# An antibody Fv against a Bacteroidota cupin

An aspartate on a surface loop, flanked by valine and proline, was the most distinctive residue of this site on a cupin type-2 domain-containing protein from Bacteroidota.

Target sequence: MENKPLDNVFDAPGWDKIKEYYETLIEKPGFRIEKIMSSGHTSPAEGWYDQNENETVILLKGHAVIEFEKDRRVEMKTGDVLTIYAHELHKVVFTSVDPECVWVAVFWN

Starting Fv: VH: QVQLVQSGGEVKKPGASVKVSCKASGYTSTYYLISWVRQAPGQGLEWMGWISISSGRTNYEQKFQGRVTMTTDTSTGTAYMELRSLTSDDTAVYYCARNHPDDEYSYYYFFLGVWGQGTTVTVSS VL: DIQLTQSPDSLAVSLGERATINCKSSQSLFFSPFDKENLAWYQQKPGQPPKLLIYWASNRASGVPDRFSGSGSGTDFTLTISSLQAEDVAVYYCQQASNLIITFGGGTKVDIK

This is the structural model for those sequences.
Amino acid sequence: MENKPLDNVFDAPGWDKIKEYYETLIEKPGFRIEKIMSSGHTSPAEGWYDQNENETVILLKGHAVIEFEKDRRVEMKTGDVLTIYAHELHKVVFTSVDPECVWVAVFWN
Amino acid sequence: QVQLVQSGGEVKKPGASVKVSCKASGYTSTYYLISWVRQAPGQGLEWMGWISISSGRTNYEQKFQGRVTMTTDTSTGTAYMELRSLTSDDTAVYYCARNHPDDEYSYYYFFLGVWGQGTTVTVSS
Amino acid sequence: DIQLTQSPDSLAVSLGERATINCKSSQSLFFSPFDKENLAWYQQKPGQPPKLLIYWASNRASGVPDRFSGSGSGTDFTLTISSLQAEDVAVYYCQQASNLIITFGGGTKVDIK
Repeated sequence: MENKPLDNVFDAPGWDKIKEYYETLIEKPGFRIEKIMSSGHTSPAEGWYDQNENETVILLKGHAVIEFEKDRRVEMKTGDVLTIYAHELHKVVFTSVDPECVWVAVFWN
Repeated sequence: QVQLVQSGGEVKKPGASVKVSCKASGYTSTYYLISWVRQAPGQGLEWMGWISISSGRTNYEQKFQGRVTMTTDTSTGTAYMELRSLTSDDTAVYYCARNHPDDEYSYYYFFLGVWGQGTTVTVSS
Repeated sequence: DIQLTQSPDSLAVSLGERATINCKSSQSLFFSPFDKENLAWYQQKPGQPPKLLIYWASNRASGVPDRFSGSGSGTDFTLTISSLQAEDVAVYYCQQASNLIITFGGGTKVDIK
């Protein structure tokens, strides 16, 4: 019987919490899955994320706010799922410090 | 009912350190911040910093950087604040405080709905 | 750093009359993530820890009497006690927490005239 490695999205070995934690879980042509951990971290005040991929993001723990153009804000609580389509300008304007935010993001085309 | 119980008052000489404890009881979550706030005799409230109970992450007010260390013991639900190199200007009542765990604003950690009773620290020659 | 200036420093009000306390911030306290004003009010009686009265500028904390109300936006905020009671004799503090840093106002002492 072969051992199947088991990972846990809530584990962040070596995370110093100065910056967000990022880990690629799977990457294939046409999609990738990342886990992201945030604790009070937000996007830079200037600039927007503008990405070529669609992103479906799941908040597994914590509380966050994502801002889109024209002051549209989306509040996410634990269990919420949001899809951000390619070239939708967005940024993260709030993440809870405790509990920290644990995200799973699926980037797809 | 959520309570924060602090250690007893202390008398210290200049140059010494003090370590104040703050034990939480009456709640089931480990997801909160503890802020430390002090008040010198006849003065207003002065925030010193906060610590995340679950992660141990700290944020210290600039005035106290290098003199304060905040820690936690998650097995007992106790937060600690240690202030080093004491002077007479550090004579104050020291409070621990947190957001109320059950209120709508519990996701915003800085509206301090639960306070300890305070620990008087007197620094005298 | 954001500074909070309270006025007046002290206030004497007859029982049953209105007490008004002002808090002015050096910067806007509008907290855009939640579209709310990042300001709280506390009451502190002698020998006691502070007690939260108002959060998000205007929301009363659980168990706080209706005579306490908060208002204001941007840089100018007000705590009003509509009908002062004997038990309301205390020092009142405003507080903000922008950028994960807490700042308190200098306090306003309220006494019975």

All structures and binding changes here were computed predictions, and none was measured. Numbering is sequential along each chain, without an antibody numbering scheme. Binder residues carry VH or VL, and the rest belong to the target.

That aspartate, Asp98, was surrounded by the VH loops in the starting model, with CDR-H2 also reaching Lys17 and Ser39. CDR-L1 covered a strand surface formed by His63, Val65, Arg73, Val93 and Phe94. Each variant was built on, and compared with, the best design so far, called the incumbent.

## 1. VH Tyr31Ile/Ser54Arg/Tyr109Phe

VH Tyr31 lay against Asp98 and Pro99. VH Ser54 hydrogen-bonded to Asp98 through both backbone and side chain, while VH Tyr109 bonded to that residue's backbone.

The variant showed far poorer predicted binding and could not be placed reliably. Losing hydroxyls and adding bulk around Asp98 may have outweighed any attraction from arginine, but the swaps could not be judged separately.

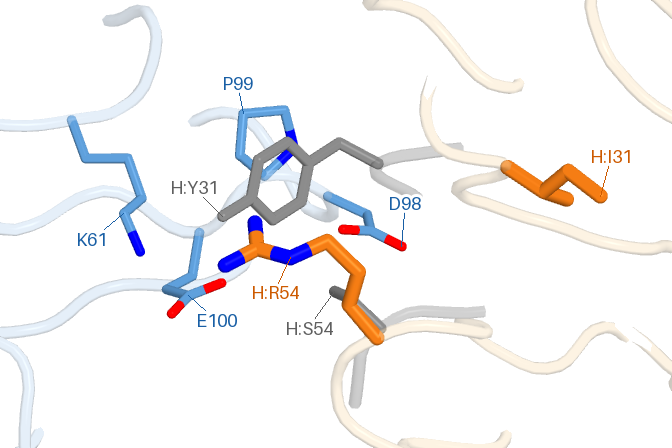
VH Ser54Arg and Tyr31Ile near Asp98 and Pro99, with old side chains gray, new ones orange and target residues blue. In every panel, a dashed line is a polar contact in that particular model; the text goes by what most predictions agree on, which may be fewer bonds.

## 2. VH Ser54His

This swap alone replaced the small CDR-H2 serine that hydrogen-bonded to Asp98.

Here histidine lowered predicted binding, and the pose became uncertain. An imidazole can donate a hydrogen bond, but it was probably too large to sit where serine had.

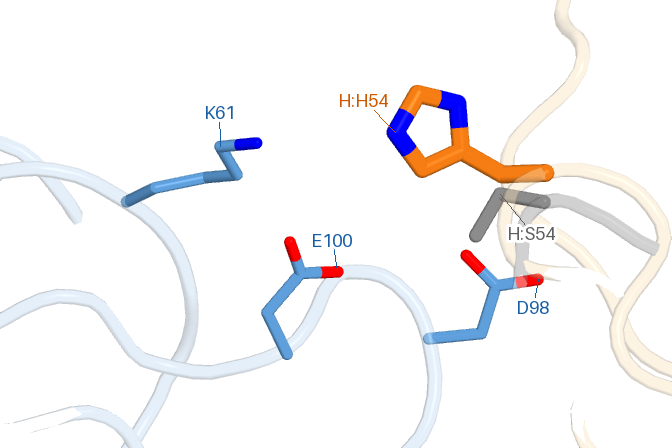
VH Ser54His beside Lys61, Asp98 and Glu100.

## 3. VH Tyr32Lys/Leu33Asp/Ser52His

VH Tyr32 bonded to Asp98 through its backbone, and VH Ser52 through its hydroxyl. VH Leu33 grazed Val97 and Asp98.

Predicted affinity fell far below the incumbent's, with no dependable pose. A new carboxylate near Asp98 could have repelled it, and histidine could have crowded the loop; neither was tested alone.

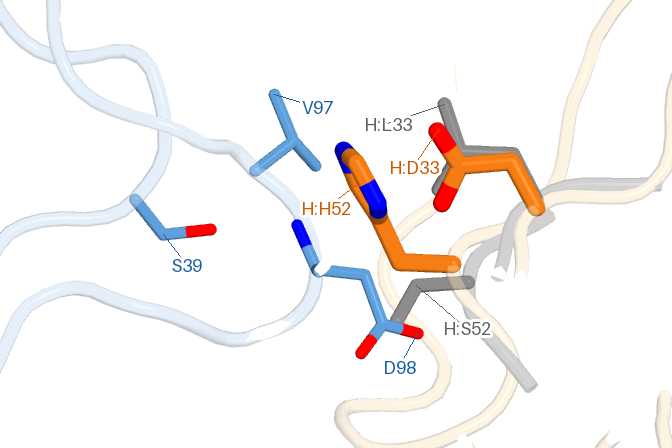
VH Ser52His and Leu33Asp near Val97 and Asp98, with the variant overlaid on the earlier pose.

## 4. VH Tyr31Arg/Leu33Ala and VL Asp35Ser

VH Tyr31 covered Asp98 and Pro99, VH Leu33 brushed the same loop, and VL Asp35 formed a salt bridge with Arg73.

The prediction was a large setback, leaving no trustworthy arrangement of the complex. Giving up aromatic packing on one side and a charge pair on the other plausibly weakened both ends of the interface.

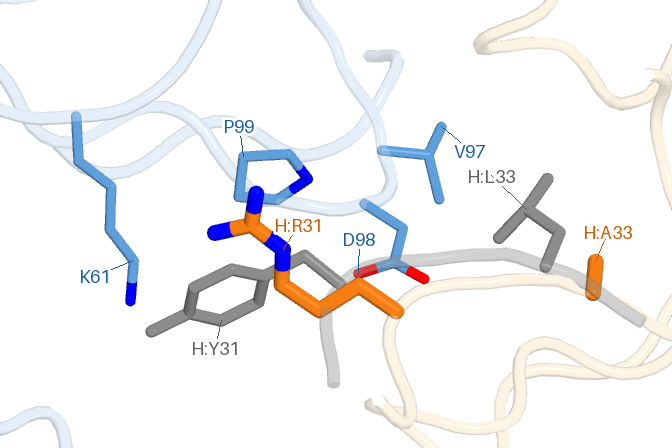
VH Tyr31Arg and Leu33Ala beside Val97, Asp98 and Pro99.

## 5. VH Ile53Val

VH Ile53 reached Asp98 through a backbone hydrogen bond.

Predicted binding held, and the incumbent stayed. Valine made the same bond, suggesting that a slightly shorter branched side chain left the main chain in place.

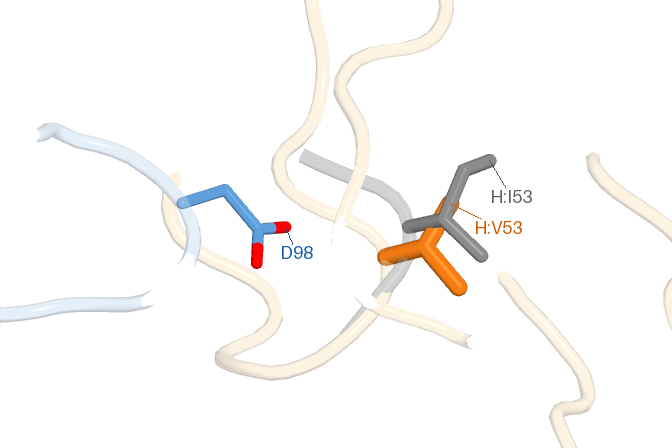
VH Ile53Val next to Asp98.

## 6. VL Leu100Asn

VL Leu100, in CDR-L3, rested against Val97.

The variant was predicted to associate much less readily than the incumbent, and its placement was unreliable. Asparagine is close to leucine in size, so polarity was the likely problem: valine offers an amide no side-chain hydrogen-bond partner.

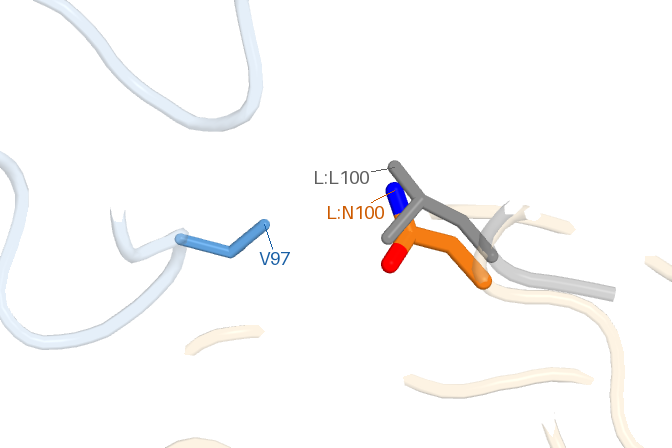
VL Leu100Asn facing Val97.

## 7. VH Tyr31Asn/Leu33Arg/Tyr109Leu

VH Tyr31 and VH Tyr109 both pressed against Asp98, the latter also bonding to its backbone. VH Leu33 lay at the edge of Val97.

This variant showed much poorer predicted binding, without a credible pose. Removing both rings may have opened the enclosure around Asp98, while arginine brought a long, charged chain toward a nonpolar neighbor.

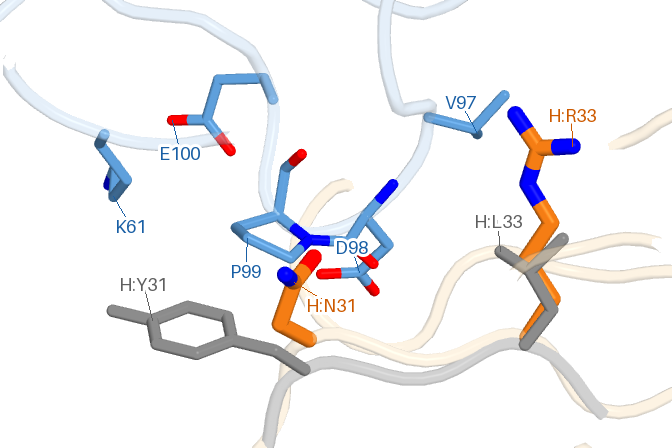
VH Tyr31Asn and Leu33Arg near Val97, Asp98 and Pro99, with the variant superimposed on the earlier pose.

## 8. VH Ser52Gly and VL Ser32Met/Leu100Trp

VH Ser52 hydrogen-bonded to Asp98, VL Ser32 bonded to Arg73 through its backbone, and VL Leu100 contacted Val97.

Together the swaps raised predicted binding, and the variant became the incumbent. VL Met32 kept the backbone bond and added packing against Arg73 and Val93, while VL Trp100 spanned Phe94 and Val97. VH Gly52 only skimmed Asp98, and VH Ser54 lost its side-chain bond, but VH Ser55 gained bonds to Asp98 and contact with Glu100. Broader hydrophobic coverage and rearranged hydrogen bonding could each have contributed.

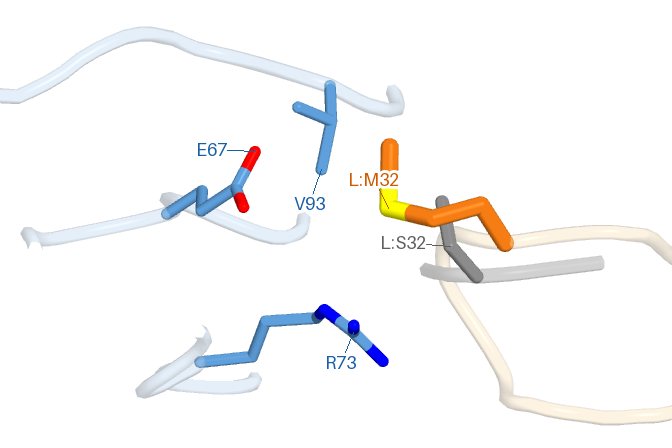
VL Ser32Met among Glu67, Arg73 and Val93.

## 9. VH Tyr32His/Ser54Leu/Phe110Leu

VH Tyr32 and VH Ser54 made backbone bonds to Asp98, and VH Phe110 lightly touched Phe94.

Predicted affinity diminished sharply. VH Leu54 kept its bond, but VH His32 did not, and VH Leu110 made no lasting contact. Although VH Tyr108 gained His63 and Ser96, VH Tyr31 left Asp98, VH Tyr109 left His63, and VH Glu104 approached the like-charged Glu75. A looser hold on Asp98 and charge repulsion probably outweighed the new packing.

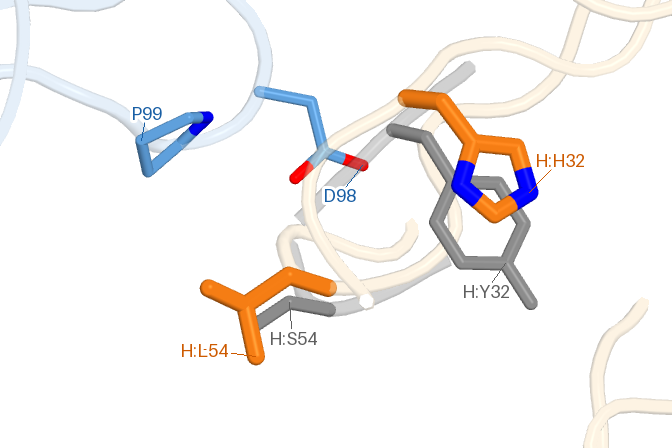
VH Ser54Leu and Tyr32His beside Asp98 and Pro99.

## 10. VH Tyr31Glu/Arg57Asn/Phe110Asp

VH Tyr31 sat against Asp98 and Pro99, VH Arg57 hydrogen-bonded to Ser39, and VH Phe110 just reached Phe94.

The result was a large predicted setback, with the binding mode unresolved. Adding acids and removing a positive charge likely suited this acidic loop poorly, though lost packing could also have explained it.

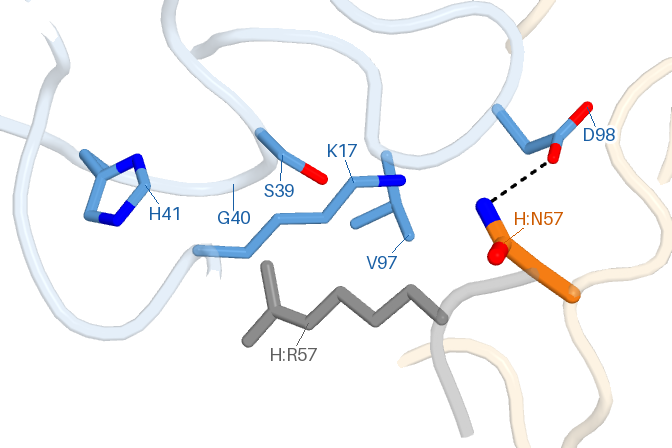
VH Arg57Asn near Lys17, Ser39 and Val97.

## 11. VH Tyr31Thr/Leu33Arg/Tyr109Val

In the incumbent, VH Tyr31 covered Asp98 and Pro99, VH Leu33 met Val97, and VH Tyr109 lay across His63, Phe94 and Ser96.

Predicted binding worsened greatly, and no convincing pose emerged. As in variant 7, smaller residues replaced both tyrosines alongside an incoming arginine, so lost aromatic surface could not be distinguished from a misplaced charge.

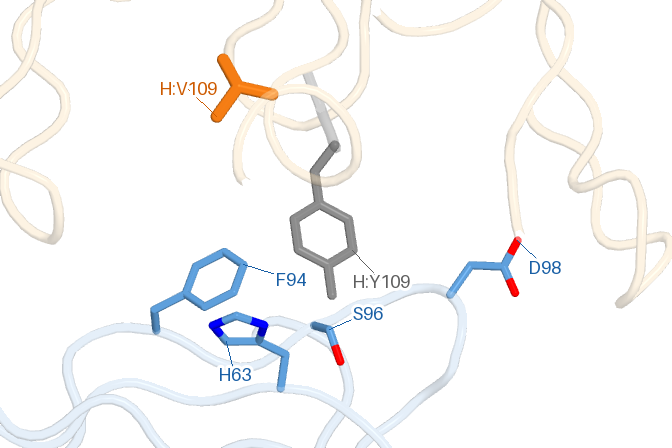
VH Tyr109Val with His63, Phe94, Ser96 and Asp98.

## 12. VH Ile53Thr

VH Ile53 still contributed its backbone bond to Asp98.

The variant was predicted to associate about as readily as the incumbent and was not kept. Threonine preserved the bond. VH Ser54 gained a bond to Glu100, while VH Tyr31 lost Asp98 and VH Arg57 lost a bond to Ser39. As with valine, the main chain seemed to matter more than the side chain.

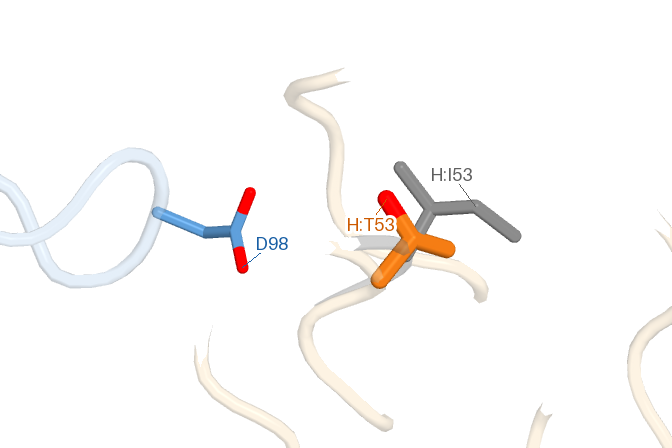
VH Ile53Thr next to Asp98.

## 13. VH Arg57His

VH Arg57 hydrogen-bonded to the side chain and backbone of Ser39.

The variant showed better predicted binding and became the incumbent. VH His57 retained the side-chain bond and nestled against Lys17, Ser39 and Val97, although VH Ser55 lost contact with Glu100. A compact ring probably fitted this junction better, and shedding a full positive charge near Lys17 may have helped.

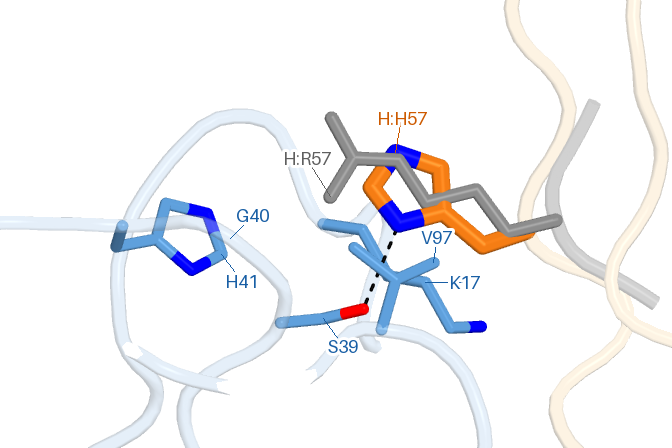
VH Arg57His among Lys17, Ser39 and Val97.

## 14. VH Tyr32Gly/Gly56Val/Ser106Asp

VH Tyr32 bonded to Asp98 through its backbone, VH Gly56 grazed Asp98, and VH Ser106 had no persistent target contact.

These swaps raised predicted binding and were carried forward. VH Gly32 kept the bond, so the ring was not needed for it. VH Val56 brushed Lys17 and Asp98, and VH Asp106 still made no stable contact. The contacts did not explain the gain.

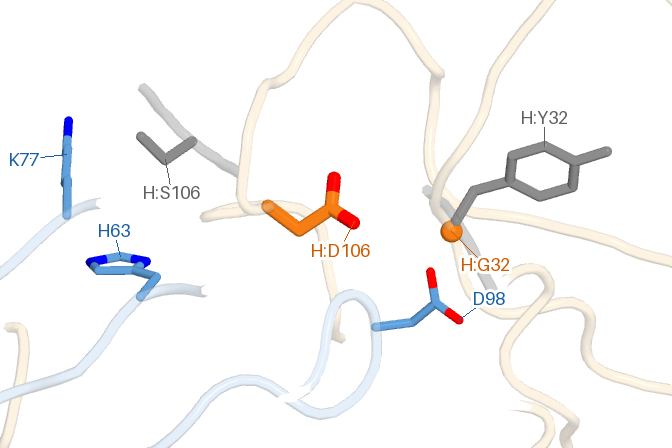
VH Tyr32Gly and Ser106Asp, shown with His63, Lys77 and Asp98.

## 15. VH Tyr105Trp

VH Tyr105, in CDR-H3, had no consistent contact with the target.

Predicted affinity stayed near that of the incumbent, which remained in place. Tryptophan reached His63 and Lys77 and hydrogen-bonded to Glu75. These peripheral contacts may have only repaid the cost of displacing water and ordering the loop.

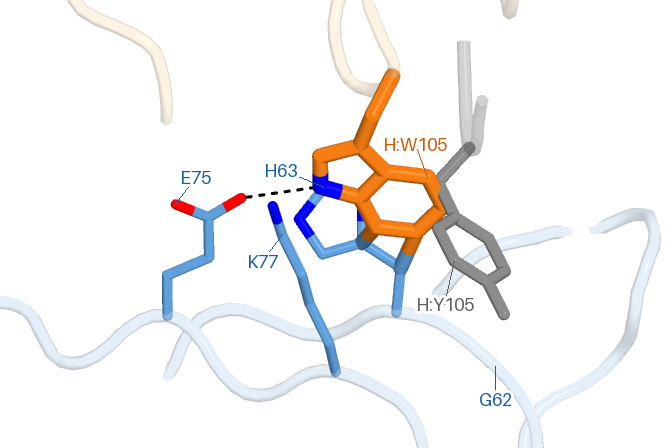
VH Tyr105Trp near His63, Glu75 and Lys77, with the old binder overlaid on the new pose.

## 16. VH Leu33Arg/Ser55Tyr and VL Met32Gln

VH Leu33 contacted Val97. VH Ser55 bonded to Asp98 and the Val97 backbone, and again touched Glu100. VL Met32 lay along Arg73 and Val93.

The prediction was a severe setback, with no well-defined complex. Tyrosine probably could not reproduce serine's close hydrogen bonds, and the other swaps put polar groups against valines. Any of these could have been responsible.

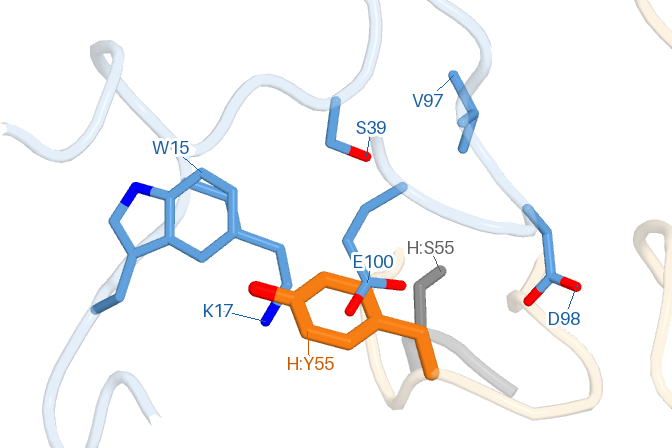
VH Ser55Tyr near Lys17, Val97, Asp98 and Glu100, with the variant placed on the earlier pose.

## 17. VH Gly32Tyr/Ser55Arg and VL Trp100Leu

VH Gly32 and VH Ser55 both bonded to Asp98, while VL Trp100 covered Gly40, Phe94 and Val97.

Predicted binding worsened markedly, and the pose was again uncertain. VH Tyr32 and VL Leu100 had been accommodated in the starting design, which cast suspicion on the bulky arginine, although the reversions may also have undone earlier gains.

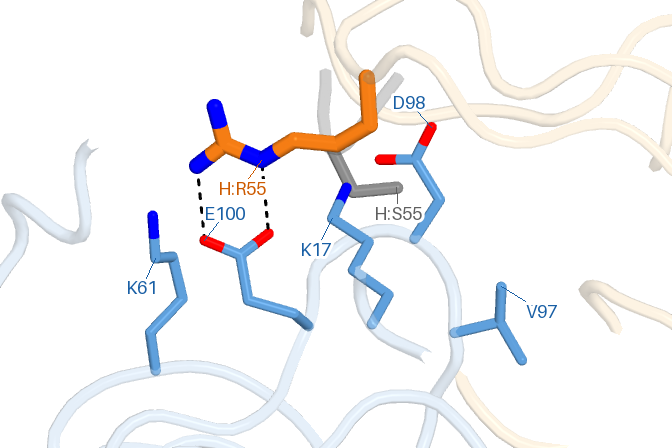
VH Ser55Arg near Lys17, Asp98 and Glu100.

## The final design and what the target wants

Variant 14 was the overall best, with a confidently modelled interface and far better predicted binding than the start. It carried VH Tyr32Gly/Ser52Gly/Gly56Val/Arg57His/Ser106Asp and VL Ser32Met/Leu100Trp.

Final Fv: VH: QVQLVQSGGEVKKPGASVKVSCKASGYTSTYGLISWVRQAPGQGLEWMGWIGISSVHTNYEQKFQGRVTMTTDTSTGTAYMELRSLTSDDTAVYYCARNHPDDEYDYYYFFLGVWGQGTTVTVSS VL: DIQLTQSPDSLAVSLGERATINCKSSQSLFFMPFDKENLAWYQQKPGQPPKLLIYWASNRASGVPDRFSGSGSGTDFTLTISSLQAEDVAVYYCQQASNWIITFGGGTKVDIK

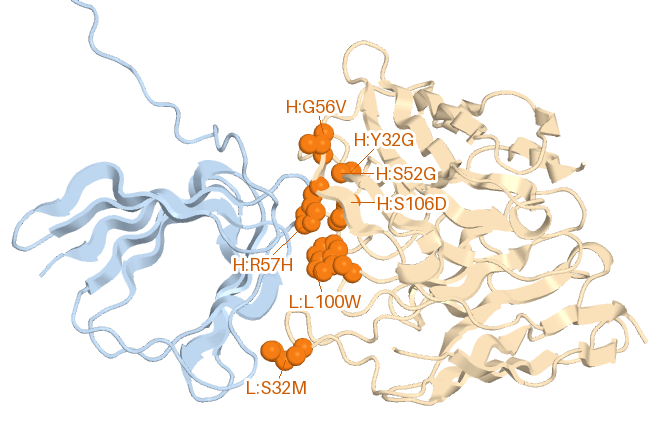
The final complex, with the target pale blue, the binder pale orange and side chains that differ from the start as orange spheres.

The predictions favored surrounding Asp98 with backbone hydrogen bonds from VH positions 32, 53, 54 and 55, keeping small serines at 54 and 55. VH position 53 accepted isoleucine, valine or threonine. VH Tyr31 and VH Tyr109 flanked the aspartate, and every variant replacing either fared badly, though always with other swaps present.

Val97 and Phe94 favored nonpolar partners, notably at VL position 100, with VH Leu33 and VH Trp50 also covering Val97. VL Phe31, VL Met32, VL Pro33 and VL Phe34 covered the strand surface, and VL Asp35 paired with Arg73. Beside Lys17 and Ser39, histidine was preferred to arginine at VH position 57.

The predictions argued against bulk at VH position 54 and a polar side chain at VL position 100. On evidence from combined swaps only, they also discouraged charge at VH position 33, large residues at VH position 55 and added acids near Asp98.